The target is a DUF7823 domain-containing protein from Xenorhabdus, possibly a single domain of it.

Target sequence: MASLGPTQEDLIACDWKILLLPAPYWMSFDLKIGLPHDRYDNIGTLSNFQNKTTIKEIVGFVCGLMTPGLGSFNLMLIVSCDEDHCQKTVELLSKEFYVTVDNRTYKLNVSDILLPLKVNGTTITVVYDNNSHGKEYSASEAINVCSILKDNIGKTKHFRFGWYDK

Starting binder sequence: MTEFEKELERLRAFIEEMIEAFKKLSKEEKIEYTSFQERFFRTFIDVAPEEEKEGYRKLADETIKKMKESIEKS

Computed backbone of the complex, before any changes:
Amino acid sequence: MASLGPTQEDLIACDWKILLLPAPYWMSFDLKIGLPHDRYDNIGTLSNFQNKTTIKEIVGFVCGLMTPGLGSFNLMLIVSCDEDHCQKTVELLSKEFYVTVDNRTYKLNVSDILLPLKVNGTTITVVYDNNSHGKEYSASEAINVCSILKDNIGKTKHFRFGWYDK
Amino acid sequence: MTEFEKELERLRAFIEEMIEAFKKLSKEEKIEYTSFQERFFRTFIDVAPEEEKEGYRKLADETIKKMKESIEKS
């Protein structure tokens, strides 16, 4: 007779577990979000950089939409590495990826559609997306990384990136 | 066929599906989406290895042309 959905405690426990298991590979920074139409759209000025990865620099990241009307998005991340760390950096970027901004954490996957990893000298480009293959997301019901970047040009936001072993 | 050529074929197939979904959008949504896709393609081409740039550029140009034609018909 009575229907029992997930309790509030179940949802809080899920969020708590994510917060209690810090990524073994992570970085954090403040980003003063740049204007669109610069070289790497939605990149700005990084400060207060902390880094526990083989990445040398974040060259930029660009946000885009994947499939119209489904609320999906992608994030192109462009990084540099020292020559002797590039293989380890490719391995890092291929892991499960999480972005935390505005107290929200987004899980993204290496895209299997948009040519996910490109190595060009010591520059590595990866595309992540939130594609759930057939799942529908309403863009009007969710705040995502793309909307945060679009809506906060000129403002400073704190970002945390994390990578987890699969 | 090279790995790059295989990648272009997968991307073309995805773009064909995306175009069909794109055609169902309102004119305002089409304009906004096209703007996002142009910026993404531009950046992706800019960071790609030199030998791959022409292949991506041709596919991007074809895609943007189709999107703009759909906007004009809306």

All structures and outcomes described here are computed predictions, not laboratory measurements.

In round 1, the starting binder is the parent. What do its mutations A48L, in a loop, and E52K, in helix 3, do?

Result: The modelled interface deteriorates sharply, and the binder cannot be placed reliably. Its A48 only grazes target N120, while E52 forms a salt bridge with target K118. Reversing that charge probably creates repulsion, though the bulkier leucine may also contribute.

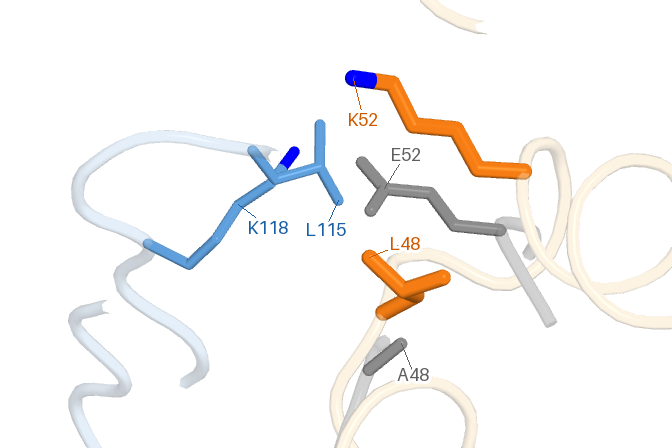
A48L and E52K near target L115 and K118, with old side chains gray, new ones orange and target residues blue. These views use one predicted model apiece and draw its polar contacts as dashes; a bond that most other predictions lack is treated as absent in the text.

How does the binder fare in round 2, with F4K in helix 1 and R39Y in helix 2?

Result: It comes out behind in the prediction, with an uncertain binding position. Tyrosine cannot reproduce binder R39's salt bridge to target D41, and F4K puts a positive charge at a site that brushes target K118. Either could be responsible.

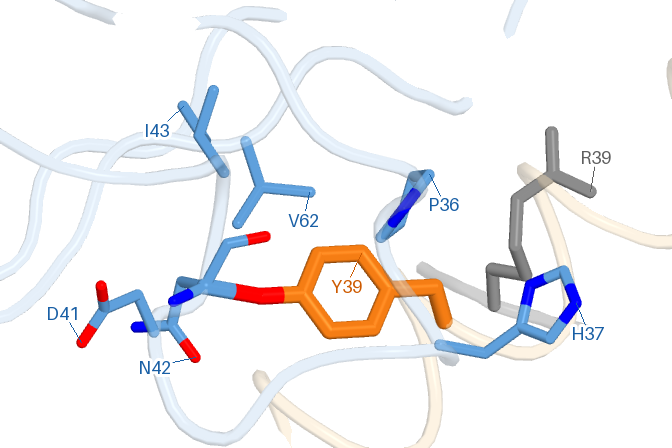
R39Y with target P36, H37, D41 and V62.

Round 3 pairs L11F, in helix 1, with the loop mutation L25A. What happens?

Result: The pair is predicted to be harmless, and the parent stays. Binder F11 keeps leucine's contact with target L114 and adds L115, while A25 still meets target P68. Binder M18 and V47 lose contact with target P68 and Y40, respectively. Both mutated sites seem to tolerate a different hydrophobic size.

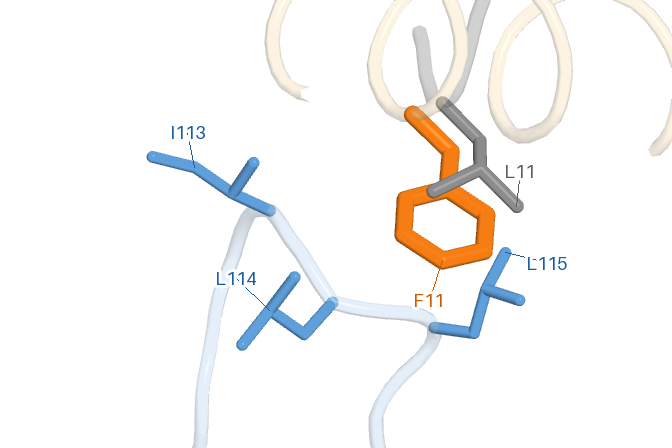
L11F beside target I113, L114 and L115.

What follows in round 4 from F40R in helix 2 and P49A in a loop?

Result: Expected affinity falls steeply, and no dependable complex emerges. The parent's F40 lies against target N74, M76 and V127, a largely nonpolar patch that probably suits arginine poorly. Replacing P49, which rests on target N120, may also loosen the loop.

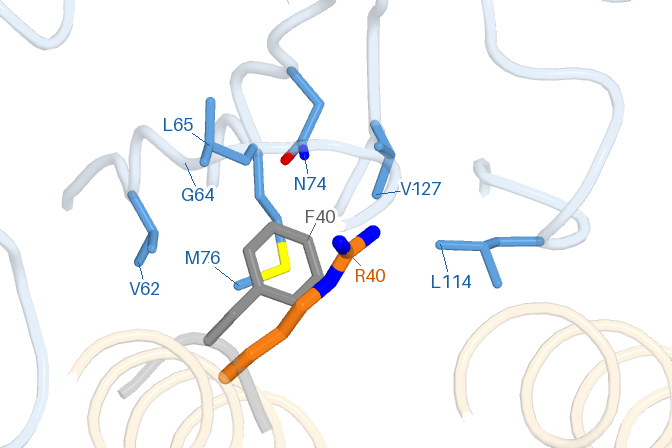
F40R among target N74, M76, L114 and V127.

In round 5, how do F14M in helix 1 and F44G in helix 2 compare with the parent?

Result: They are predicted to be harmful, leaving the binder's placement unresolved. Its F14 covers target M66, I113 and L114, and its F44 covers target M76 and L115. Both rings disappear, and glycine offers no replacement packing and tends to destabilize helices.

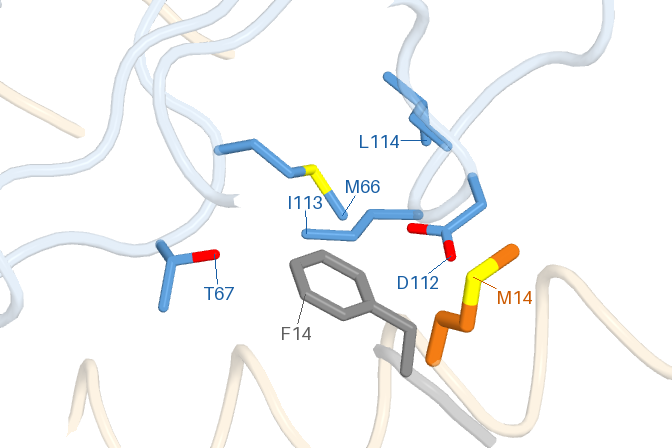
F14M near target M66, I113 and L114.

Round 6 brings M18A in helix 1 and Y56R in helix 3. What is their effect?

Result: The prediction is about level, so neither is kept. Binder residue 18 shifts from target P68 to T67. Binder R56 trades tyrosine's hydrogen bond with target K118 for contact with L115, bringing like charges close. Binder Y33's hydrogen bond to target M66 and binder R39's salt bridge to target D41 also vanish, so these polar links appear dispensable here.

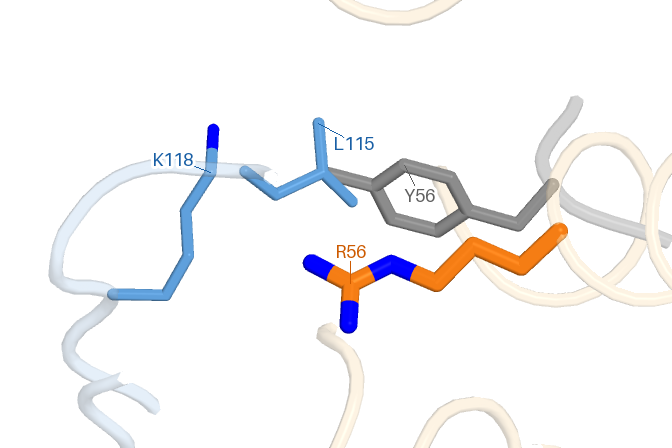
Y56R beside target L115 and K118.

Where do L25M in a loop and E52N in helix 3 leave the binder in round 7?

Result: It falls behind in the prediction and has no well-defined position. Methionine might preserve binder L25's nonpolar contact with target P68, but neutral asparagine cannot retain E52's salt bridge to target K118. The lost charge is the likelier cause, though it is not isolated.

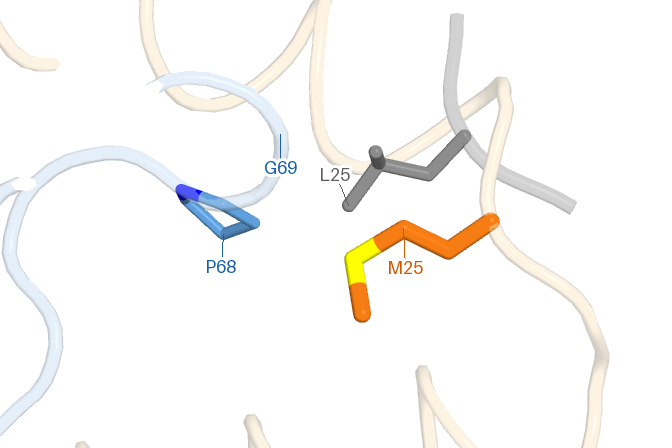
L25M near target P68 and G69.

Round 8 combines Y33F in helix 2 with E52K in helix 3. What does the model predict?

Result: The pair is expected to reduce affinity, and the docking is uncertain. Binder Y33 touches target L65 and P68 and hydrogen-bonds to the M66 backbone, a bond that phenylalanine's side chain cannot make. Every variant lacking E52 has also fared poorly, suggesting that its negative charge matters.

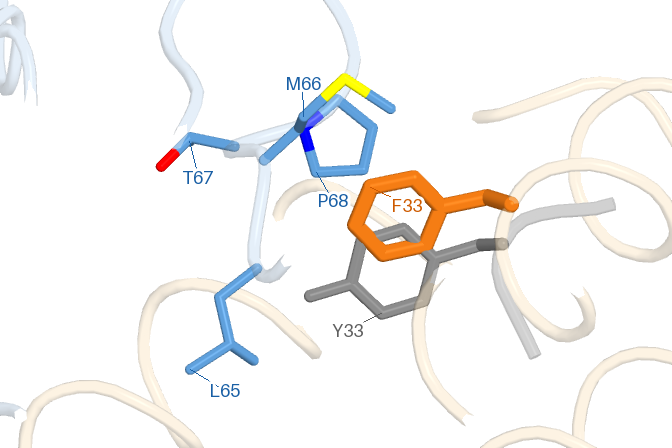
Y33F alongside target L65, M66, T67 and P68.

What do Y33H and Q37V, both in helix 2, do in round 9?

Result: The modelled interface improves greatly, and this becomes the parent. Binder H33 hydrogen-bonds to the backbones of both target L65 and M66, where tyrosine bonded only to M66, and nestles against M66 and P68. Binder Q37 skimmed target L65, while V37 has no consistent contact.

Binder F36 gains target G64 and M66, and F40 gains M66, although binder M18, F40 and V47 lose target P68, N74 and T125, respectively. The compact polar ring may let helix 2 sit more snugly against this target loop, but valine could help indirectly.

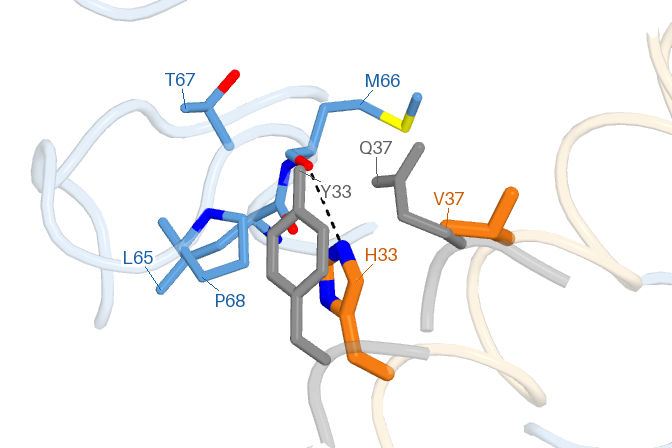
Y33H and Q37V with target L65, M66, T67 and P68.

Round 10 introduces R42K and T43W in helix 2. How do they fare?

Result: They are predicted to be harmful. Neither arginine nor lysine at binder position 42 engages the target steadily. Binder W43 keeps threonine's contacts with target Y40, V62 and M76 and adds R39, D41 and I78. Touching more residues does not ensure a better fit, and the large ring may crowd this site.

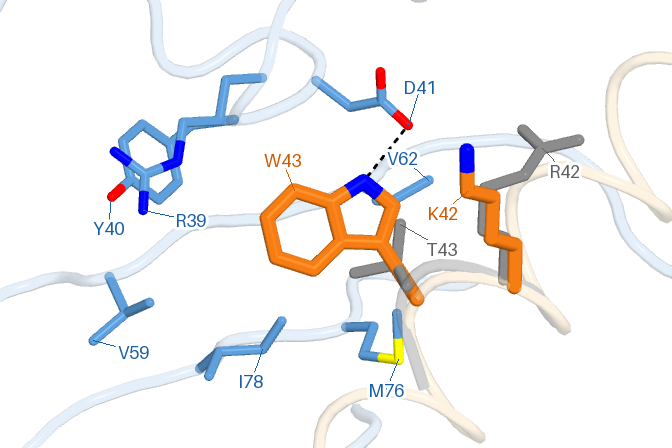
T43W and R42K with target R39, Y40, D41, V62, M76 and I78.

What comes of F22Y in helix 1 and E32Q in helix 2 in round 11?

Result: Expected affinity is essentially unchanged, and the parent stays. Either ring at binder position 22 only brushes target P68. Binder Q32 gives up the salt bridge to target K150, suggesting that this link contributes little.

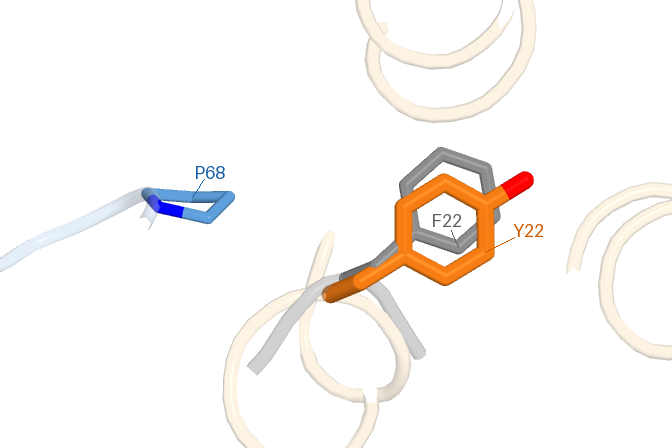
F22Y near target P68.

In round 12, what do A21S in helix 1 and F40N in helix 2 do?

Result: The variant comes out far behind in the prediction, without a trustworthy binding arrangement. The parent's F40 now contacts target V62, M66, M76, L114 and L115, a hydrophobic surface that small, polar asparagine probably cannot cover. A21S also adds polarity beside target P68.

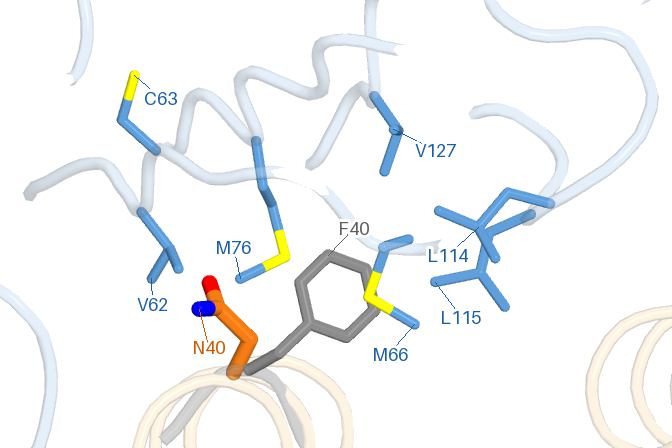
F40N, with the variant overlaid on the parent's pose, among target V62, M66, M76, L114 and L115.

How does round 13 turn out, with E7W in helix 1 and V47N in helix 2?

Result: The modelled interface deteriorates. Binder W7 keeps contact with target P116 and adds L115, but loses the salt bridge to K118. Binder N47 retains target I78 but loses T123 and the backbone hydrogen bond to N120. Binder Y56's bond to target K118 goes too, so weaker anchoring around that strand may explain the decline.

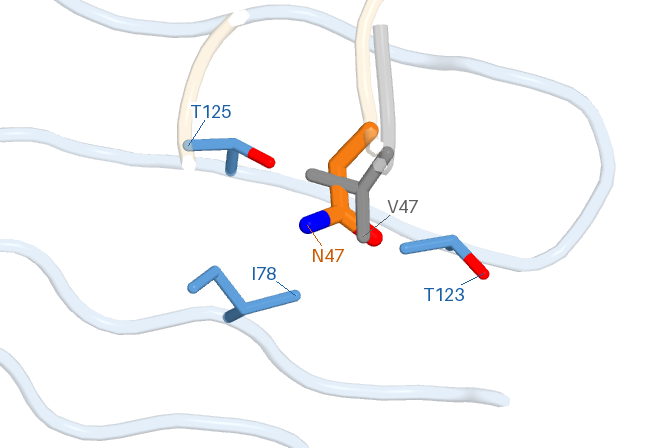
V47N near target I78, T123 and T125.

Round 14 applies E7L in helix 1 and R39H in helix 2. What is the outcome?

Result: These mutations are expected to reduce affinity. Binder L7 touches target L115 in place of P116 and K118. Binder H39 trades arginine's links to target P36 and D41 for a hydrogen bond to the D38 backbone and contact with target R39 and V62. Two salt bridges disappear, along with some packing by binder F36 and F40 and Y56's hydrogen bond, so the cause cannot be singled out.

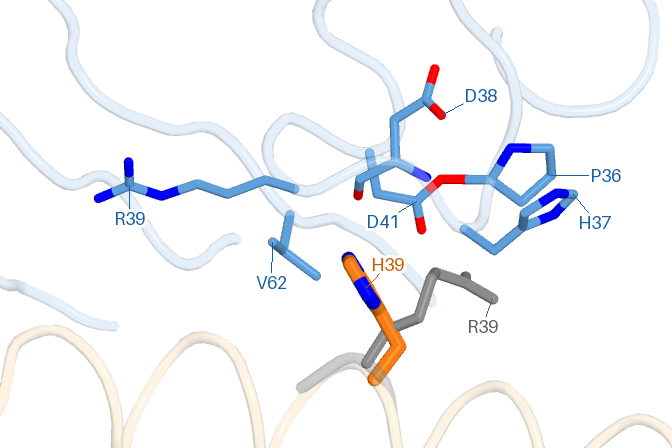
R39H with target P36, D38, R39, D41 and V62.

What happens in round 15 with F44I in helix 2 and A48V in the following loop?

Result: The pair comes out ahead in the prediction and becomes the parent. Binder I44 keeps target M76 and L115 while releasing K118 and T125. Binder V48 preserves alanine's backbone hydrogen bond to target N120 and adds contact with K118, and V47 shifts from target T123 to T125. Binder F36 and F40 lose target L65 and L115, respectively. The two branched side chains may share this space better, though neither is tested alone.

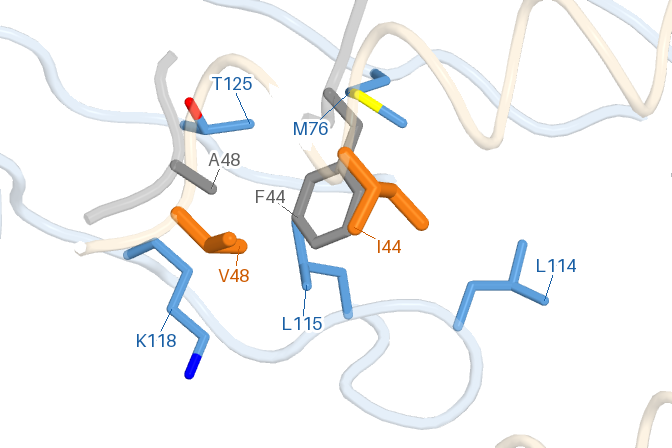
F44I and A48V with target M76, L115, K118 and T125.

Do E32D and R42L, both in helix 2, change anything in round 16?

Result: They are predicted to be harmless but bring no gain, so neither is kept. The shorter binder D32 loses the salt bridge to target K150, again at no apparent cost. Binder position 42 has only marginal contact with target D38, before and after.

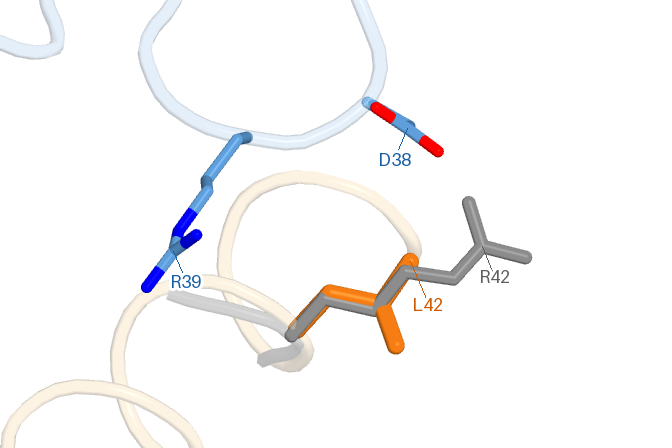
R42L near target D38 and R39.

Round 17 places F36V and F40E in helix 2. How does the binder respond?

Result: Its modelled interface deteriorates. Binder V36 touches target L65 instead of C63, G64 and M66. Binder E40 hydrogen-bonds to target N74 and the G64 and L65 backbones and keeps M66, but loses M76 and L114. Contacts shift elsewhere too, with binder F14 leaving target L114. The new polar bonds apparently cannot compensate for the lost aromatic packing.

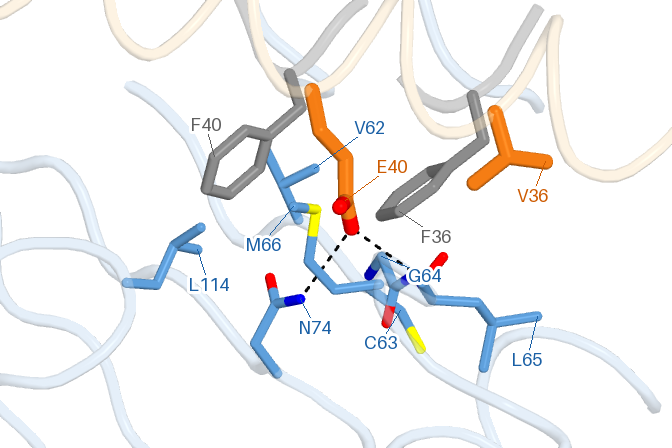
F40E and F36V with target C63, G64, L65, M66, N74 and L114.

The best design is the one from round 15, carrying Y33H, Q37V, F44I and A48V. It comes out far ahead of the start in the prediction, with a confidently modelled interface.

Final binder sequence: MTEFEKELERLRAFIEEMIEAFKKLSKEEKIEHTSFVERFFRTIIDVVPEEEKEGYRKLADETIKKMKESIEKS

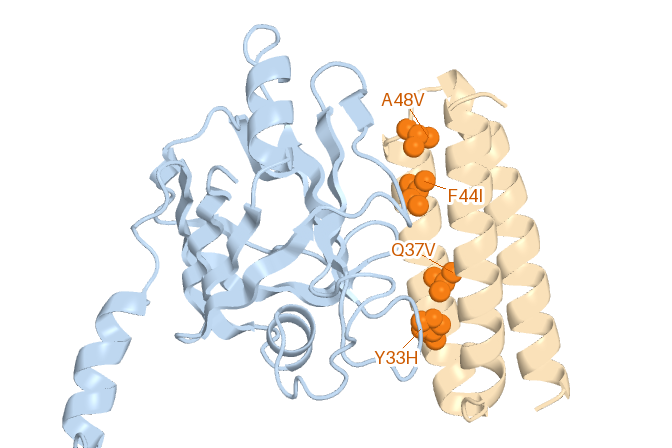
The final complex, with the target pale blue, the binder pale orange and side chains that differ from the start as orange spheres.

Although mutations come in pairs and individual roles are inferred, the predictions favor hydrophobic coverage of target M66, M76, L114 and L115. The binder supplies it with aromatic F14, F36 and F40, supported by L11 and I44. Beside this core, they favor binder H33, alongside V37, bonding to the target's M66 backbone, and V47 and V48 making backbone hydrogen bonds to target N120. They also favor acidic binder E7 and E52 near target K118 and, less clearly, binder R39 opposite target D41. Binder positions 32 and 42 appear permissive.

The changes to avoid, on these predictions, are polar or charged residues at binder position 40, loss of the negative charges at 7 or 52, tryptophan at 43, glycine at 44 and asparagine at 47.